# Fitting a minibinder to a glyoxalase-like domain

The surface in question is a patch of beta strands and surrounding loops on a glyoxalase-like domain-containing protein from Acanthopleuribacteraceae. A 70-residue minibinder covers it with its second and third helices.

Target: MHQSKLCTLVIDCPPQEFQQAVAFWSHALGRRPPEGADLGKRYVEMEVPVDRIQVLLQQSEDSPAVHLDIETDDVDAEVARLEAAGAERKRQVRTWWVMKAPSGHDFCVVKPQSQDFPAGANQWDGSGE

Starting binder: QLSFETLQRMFERFVDLVREGSEDAEEAARKTKFAALGMYRYLKRQGSPDAAEAHRMYLEASDELLELSH

Predicted starting complex, target first:
């Protein structure tokens, strides 16, 4: 038995374009990083939302993309569940996985990020639904 | 109700867990992040000089959570 839910939209940007991307997406979405945030870090999170999905900007060597993060209390179980549905493991870093959906879209499985986890999370277990 | 003093101890525990490489560090970072954010918002409304320190604790815990979980 484990729980998971969508937690974050991640905007992947090449490092050389990253500060311009932070400025653009802040303007486009009407949201900004917290005051005093270090915009040179690999990850820049927008200010924590009240009732909307979180947005994170990530420096990435890959082509520009947007991917989803799924948060879970059991990364191994969630990865296994998604593999059974046709996803593939792509890369593991420490405790999280980058995966590829059957459609070819990359996504990540991470430990809990949101304040309220497990509120609103799906529960996965054939015995405990 | 969380006090600023309790937040400071929570932050110190989070730092220790990260330094130790503990598997509890990520959850401590998440909890500290949101405790610090709430304290920052409260202290800022009060005009407290401690608001700046709560904000720094929030930013550090937030950055560390991202590093540990991504």

All structures here are models, and every verdict on binding is computed from them, never measured. Each round changes the template, meaning the best design so far.

## Helices 2 and 3 across the target's loops

Round 1 puts asparagine in place of both Leu59, which rests on the target's Pro34, Gly36 and Ala37, and Asp63, which lies against its Lys41. The predictions suggest this renders the binder less potent. No reliable pose emerges, so the cause stays open.

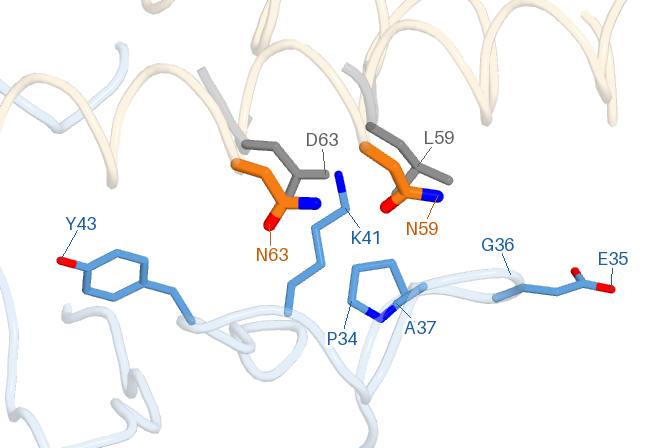
Asparagines replace Leu59 and Asp63 near target Pro34, Gly36, Ala37 and Lys41, with old side chains gray, new ones orange and target residues blue. Throughout, dashed lines are the polar contacts of just the one model drawn; the discussion ignores those that don't recur across predictions.

Round 2 tries methionine in place of Leu59 and asparagine in place of Phe34, which covers the target's Val48, Ser114 and Gln115. Against the template, the pair likely loses heavily on predicted binding. The pose is again uncertain; a small amide may be a poor substitute for the ring.

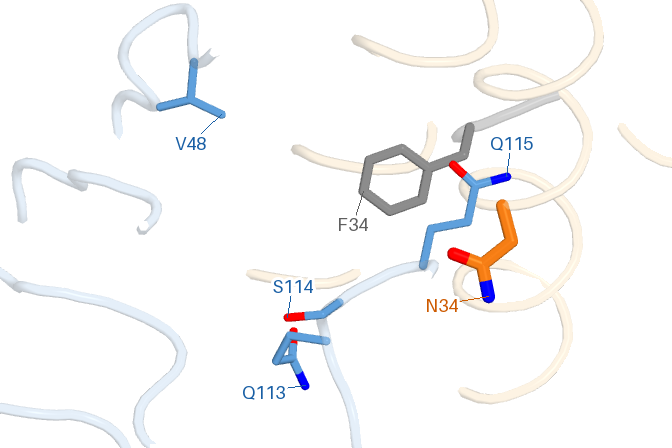
Asparagine in place of Phe34, with target Val48, Ser114 and Gln115.

Round 3 has aspartate in place of Ser22 and phenylalanine in place of Met39, both without lasting target contacts. Modelled binding probably stays about the same. Neither replacement engages the target, and the template stands.

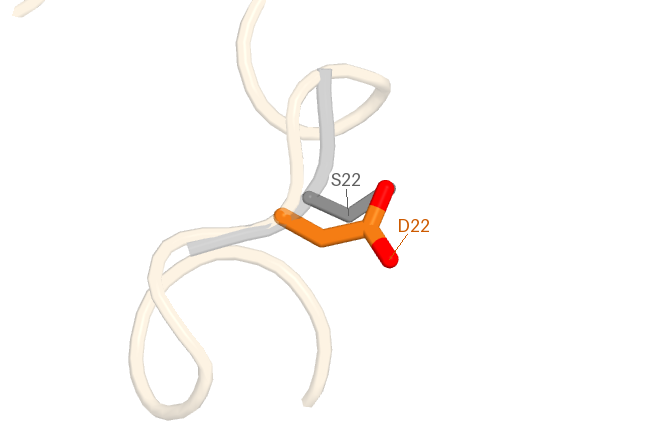
Aspartate in place of Ser22, with no target residue close enough to draw.

Round 4 brings aspartate in place of Glu26, which hydrogen-bonds to the target's Thr95 and leans on Lys111, and glutamate in place of Gly38, which has no stable partner. The variant is predicted to be a better binder and becomes the template. Asp26 forms salt bridges with the target's Arg94 and Lys111, while Glu38 hydrogen-bonds to its Gln115. The shorter acid may meet those positive charges better, though either change could explain the gain.

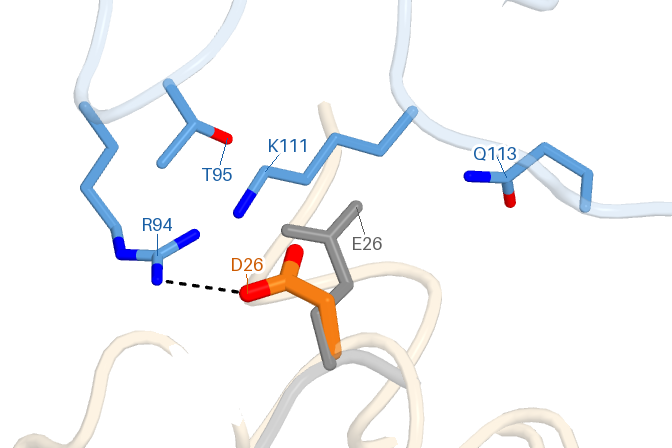
Aspartate in place of Glu26, with target Arg94, Thr95 and Lys111.

## Helix 3 along the strands

Round 5 puts methionine in place of Leu65, against the target's Gln113, and tyrosine in place of Leu66, against its Tyr43 and Leu56. The screen predicts stronger binding, so both are carried forward. Met65 stays on Gln113. Tyr66 keeps the leucine's partners and hydrogen-bonds to the target's Glu45, as binder Tyr58 now does too. A ring with a hydroxyl plausibly suits this greasy patch with an acidic edge.

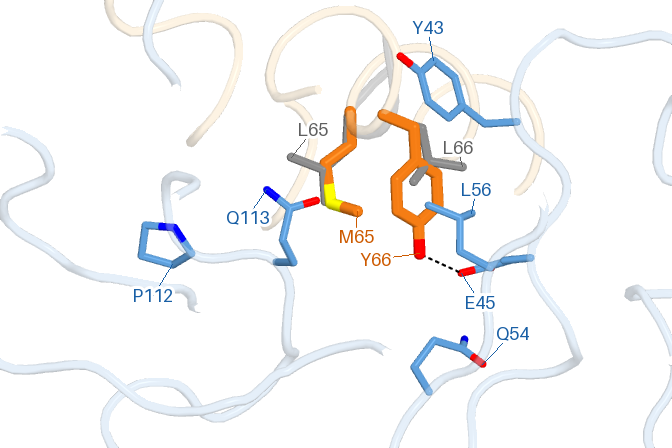
Tyrosine and methionine replace Leu66 and Leu65 beside target Tyr43, Glu45, Leu56 and Gln113.

Round 6 tries asparagine in place of Tyr58, which touches the target's Pro34 and Glu45, and serine in place of Leu68, whose backbone bonds to its Arg94. This is expected to make the binder less potent. Asn58 holds nothing steadily, Ser68 only grazes the target, and binder Phe34 and Leu37 leave the target's Val48. Smaller side chains may let both helices slip.

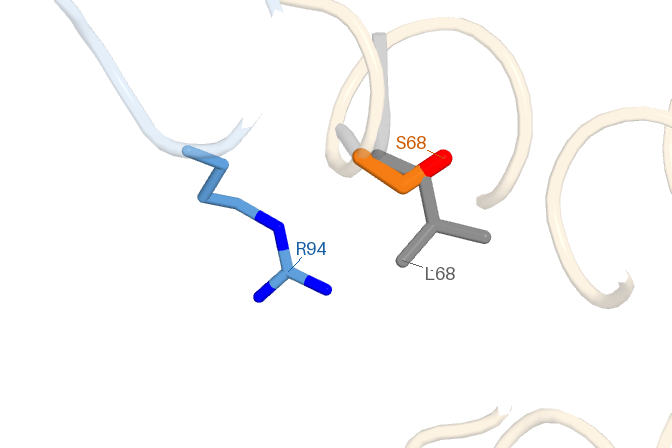
Serine in place of Leu68, with target Arg94.

Round 7 has phenylalanine in place of Tyr66, on the target's Tyr43, Glu45 and Leu56, and alanine in place of Ser69, which hydrogen-bonds to its Gln113. In the model, the pair loses by a wide margin. Phe66 still packs and Ala69 has a backbone bond to the target's Trp96, but the bonds to Glu45 and Gln113 vanish, along with the Val48 contacts. One or both hydroxyls probably help seat the binder.

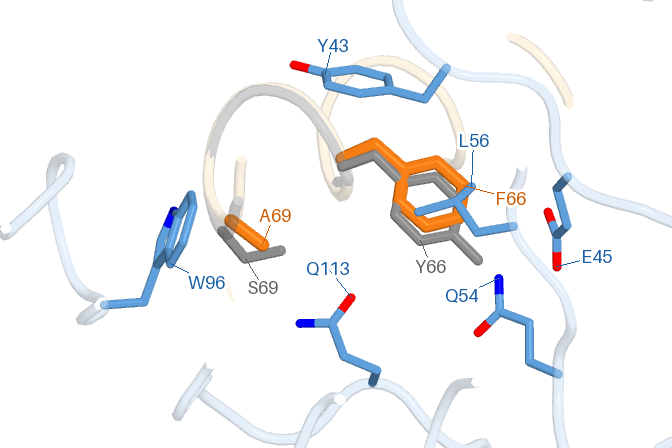
Phenylalanine and alanine replace Tyr66 and Ser69 near target Tyr43, Glu45, Trp96 and Gln113.

Round 8 puts tyrosine in place of both Leu37, which sits on the target's Val48, and Ser69, the partner of its Gln113. Predicted binding deteriorates sharply. Tyr37 bonds to the target's Glu47 and Tyr69 lies on its Trp96 and Gln113, but binder Phe34 and Met65 lose contacts. The added bulk seems to displace useful neighbours.

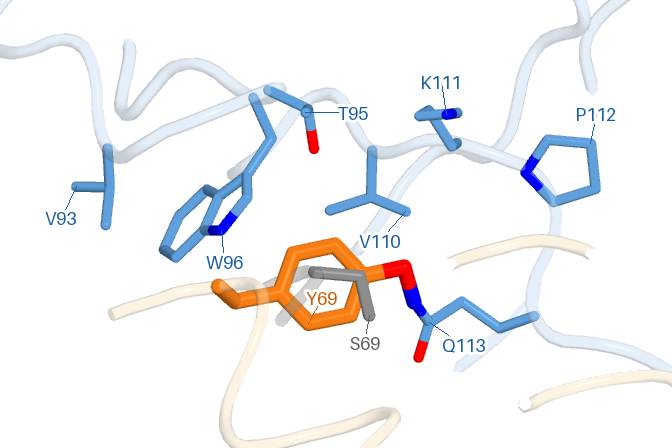
Tyrosine in place of Ser69, with target Trp96 and Gln113.

Round 9 brings aspartate in place of Glu23, which brushes the target's Lys111, and glutamate in place of Asp63, beside its Lys41. The variant is predicted to bind about as well as the template, which stays. Asp23 remains peripheral. Glu63 gains a salt bridge to Lys41, perhaps offset by binder His70 losing its backbone bond to the target's Tyr43.

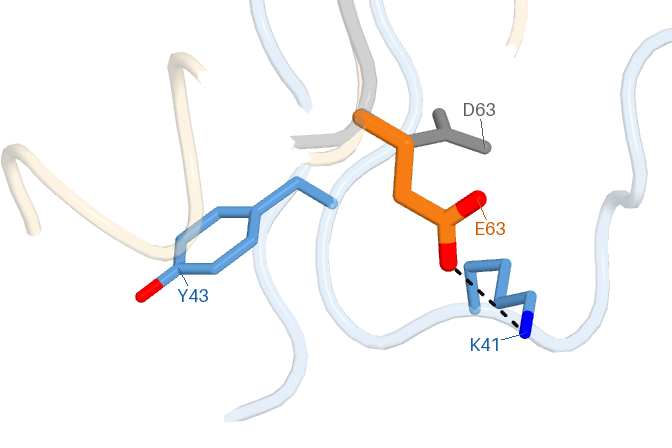
Glutamate in place of Asp63, with target Lys41 and Tyr43.

Round 10 tries alanine in place of Ser62, which hydrogen-bonds to the target's Glu45, and asparagine in place of Asp63, next to its Lys41. The screen predicts weaker binding. Ala62 hardly reaches Glu45, Asn63 still touches Lys41, and helix 2 loses its Val48 contacts and its salt bridge to Lys111. The missing hydroxyl, the missing charge or both could be responsible.

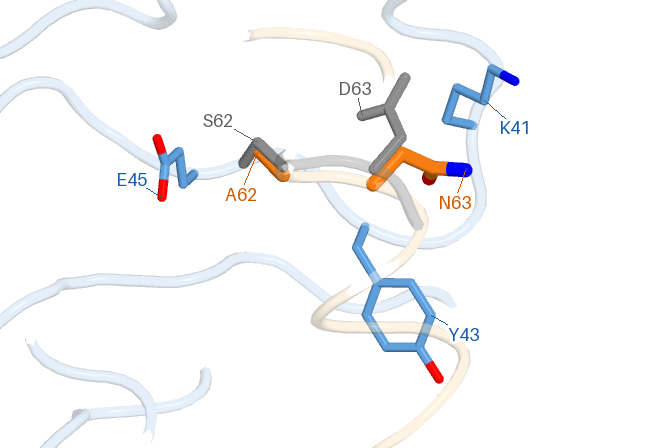
Asparagine and alanine replace Asp63 and Ser62 near target Lys41 and Glu45.

## Around the target's Gln113 loop

Round 11 has lysine in place of Glu38, which bonds to the target's Gln115, and arginine in place of Met65, on its Gln113. The model suggests a much less potent binder. Arg65 adds a bond to Gln113's backbone, but Lys38 finds no partner and binder Asp26 loses its salt bridge. Extra positive charge may be unwelcome near the target's Arg94 and Lys111.

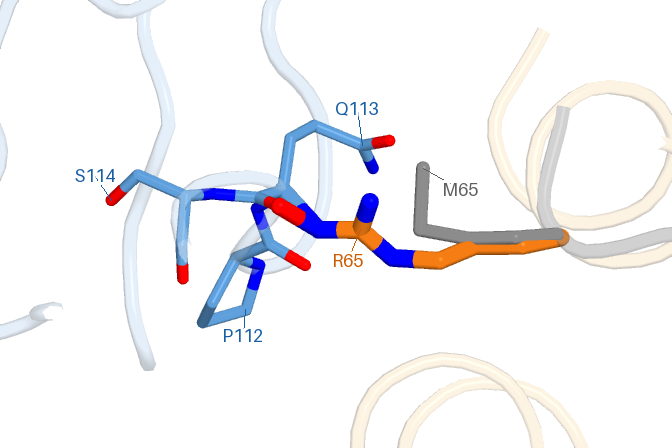
Arginine in place of Met65, with target Pro112, Gln113 and Ser114.

Round 12 puts leucine in place of Phe34, over the target's Val48, Ser114 and Gln115, and arginine in place of Leu68, backbone-bonded to its Arg94. The pair likely loses badly on computed binding. There is no trustworthy pose to read, but taken with round 2, this hints that binder position 34 needs a ring.

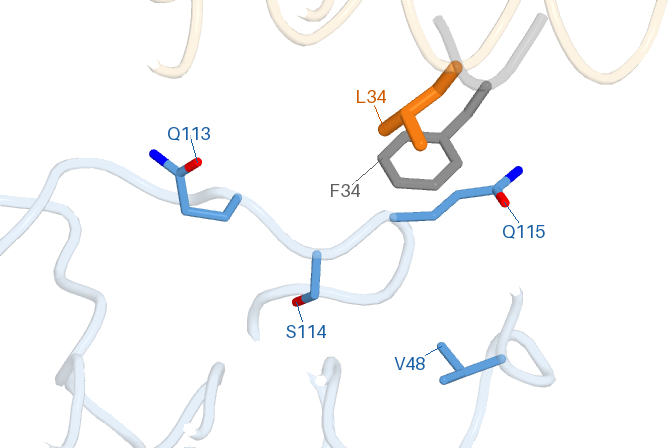
Leucine in place of Phe34, with target Val48, Ser114 and Gln115.

Round 13 tries phenylalanine in place of Met65 and glycine in place of Ser69, both partners of the target's Gln113. Modelled binding probably worsens. Phe65 retains that contact, Gly69 offers only a backbone bond to the target's Trp96, and binder His70 lets go of the target's Asp69. Glycine may loosen the helix end.

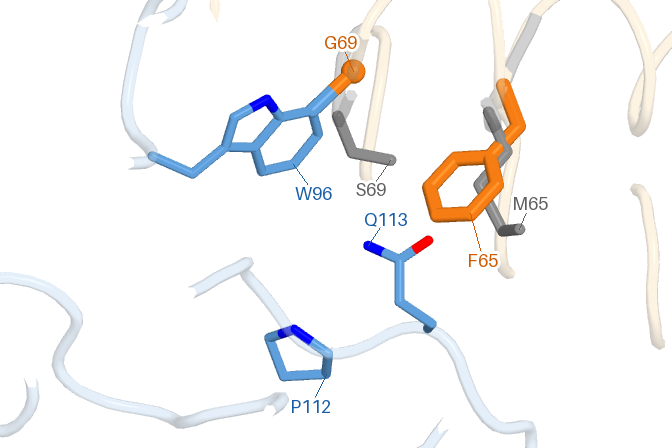
Glycine and phenylalanine replace Ser69 and Met65 near target Trp96 and Gln113.

Round 14 brings glutamine in place of Asp26, salt-bridged to the target's Lys111, and histidine in place of Met65, on its Gln113. The variant is predicted to be a worse binder than the template. Both still touch their partners, but neutral Gln26 cannot form the salt bridge, a plausible cost.

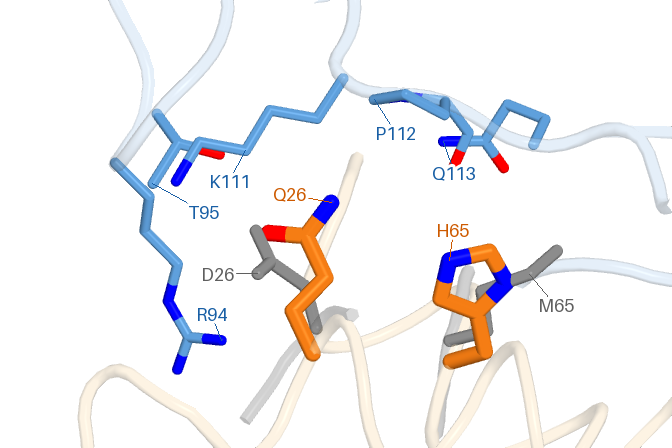
Glutamine and histidine replace Asp26 and Met65 near target Lys111 and Gln113.

## The two flanking loops

Round 15 has valine in place of Leu59, on the target's Pro34, Gly36 and Ala37, and aspartate in place of Ser69, bonded to its Gln113. The screen predicts far weaker binding. Val59 merely skims the target's Lys41 and Asp69 of the binder skims its Arg91, while binder His70 leaves Tyr43. Helix 3 appears to have lost its seating.

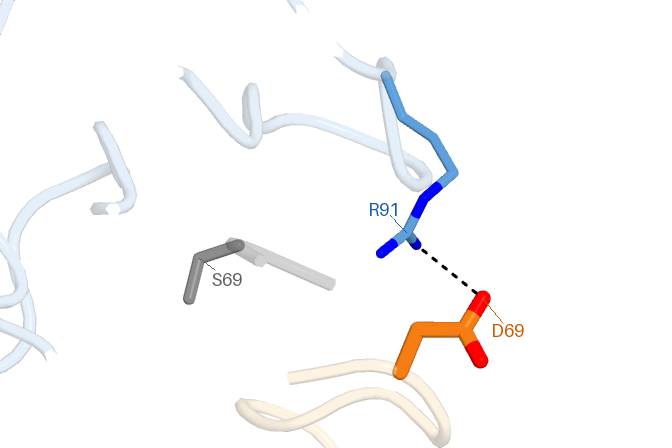
Aspartate in place of Ser69, with target Arg91 and the old binder laid onto the new pose.

Round 16 puts leucine in place of Met39 and serine in place of Tyr40, neither in regular contact with the target. This is expected to make the binder more potent, and it becomes the template. The new residues make no steady contacts either, so the interface does not explain the gain.

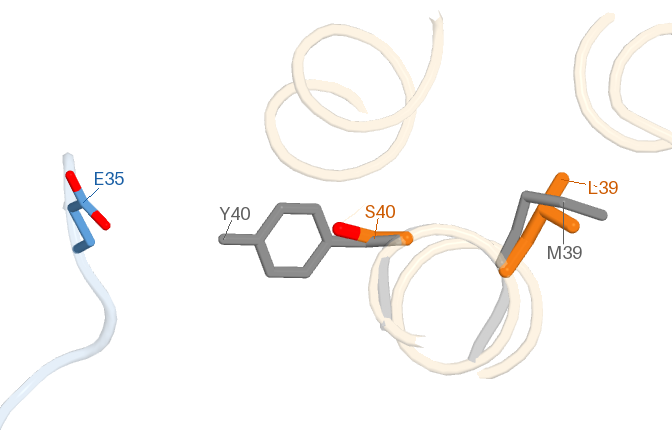
Serine and leucine replace Tyr40 and Met39, with target Glu35.

Round 17 tries phenylalanine in place of Arg30, which lies on the target's Pro112 and Gln113 and bonds to Ser114's backbone, and tyrosine in place of Phe34, over its Val48, Ser114 and Gln115. The pair roughly ties on predicted binding, leaving the template in place. Phe30 keeps the packing without the bond, while Tyr34 keeps its contacts and bonds to Gln113's backbone. Loss and gain may cancel.

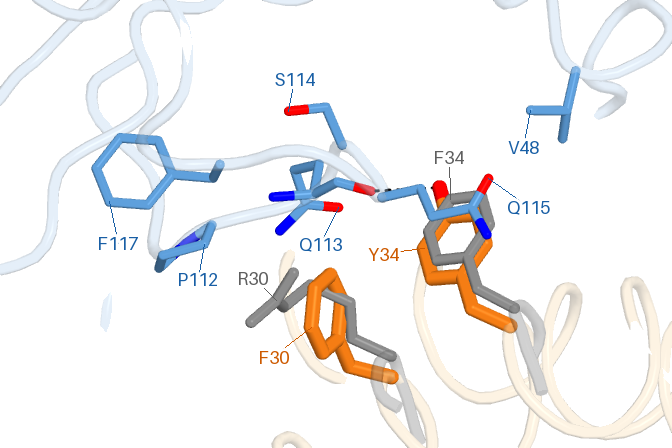
Tyrosine and phenylalanine replace Phe34 and Arg30 beside target Val48, Pro112, Gln113 and Ser114.

Round 18 brings isoleucine in place of Leu59, on the target's Pro34, Gly36 and Ala37, and tryptophan in place of Glu67, against its Tyr43. Computed binding falls steeply. Ile59 misses Gly36, and Trp67 makes only glancing contacts. Leucine's shape may fit this loop best, although it is never changed alone.

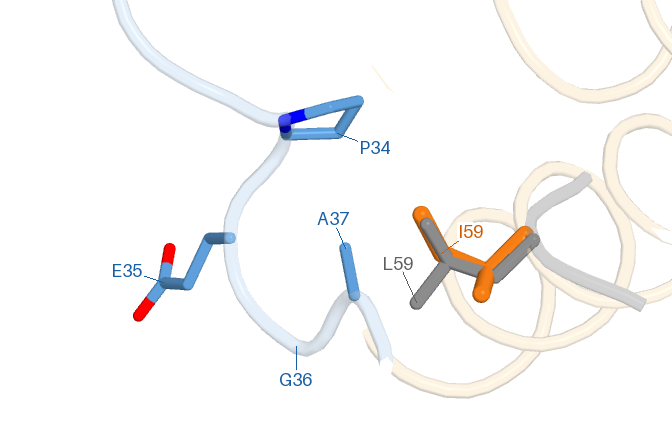
Isoleucine in place of Leu59, with target Pro34, Gly36 and Ala37.

## What this surface asks for

The best design comes from round 16 and carries Asp26, Glu38, Leu39, Ser40, Met65 and Tyr66. It is predicted to bind far better than the start, with a confidently modelled interface.

Its sequence: QLSFETLQRMFERFVDLVREGSEDADEAARKTKFAALELSRYLKRQGSPDAAEAHRMYLEASDEMYELSH

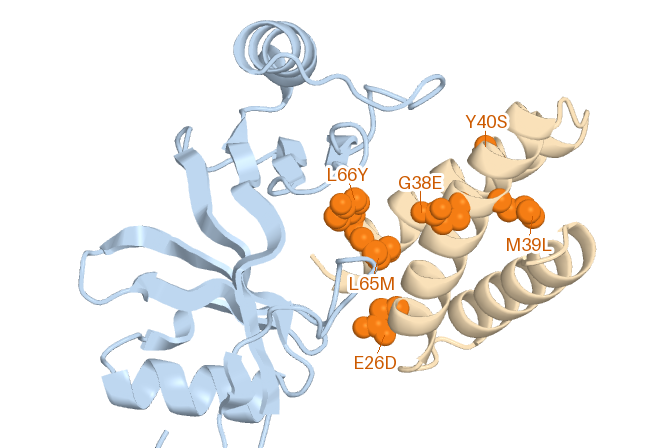
The final complex, with the target pale blue, the binder pale orange and side chains that differ from the start as orange spheres.

Since changes come in pairs, single-position preferences are inferences. On helix 2, the predictions favor aspartate at 26 for the target's Lys111, glutamate at 38 for its Gln115, and an aromatic ring at 34 beside Leu37 to cover its Val48. Position 30 seems to accept arginine or phenylalanine along the Gln113 loop.

On helix 3, they favor hydroxyls at Tyr58, Ser62 and Tyr66, which join binder Lys33 around the target's Glu45. Leucine at 59 suits the target's Pro34 loop, an acid at 63 its Lys41, and methionine at 65 with serine at 69 its Gln113. Binder His70 holds the target's Tyr43 and Asp69.

They disfavor stripping those hydroxyls, neutralizing the acids, adding positive charge at 38, 65 or 68, and adding bulk at 37, 67 or 69. A new contact seldom helps when established ones are lost with it.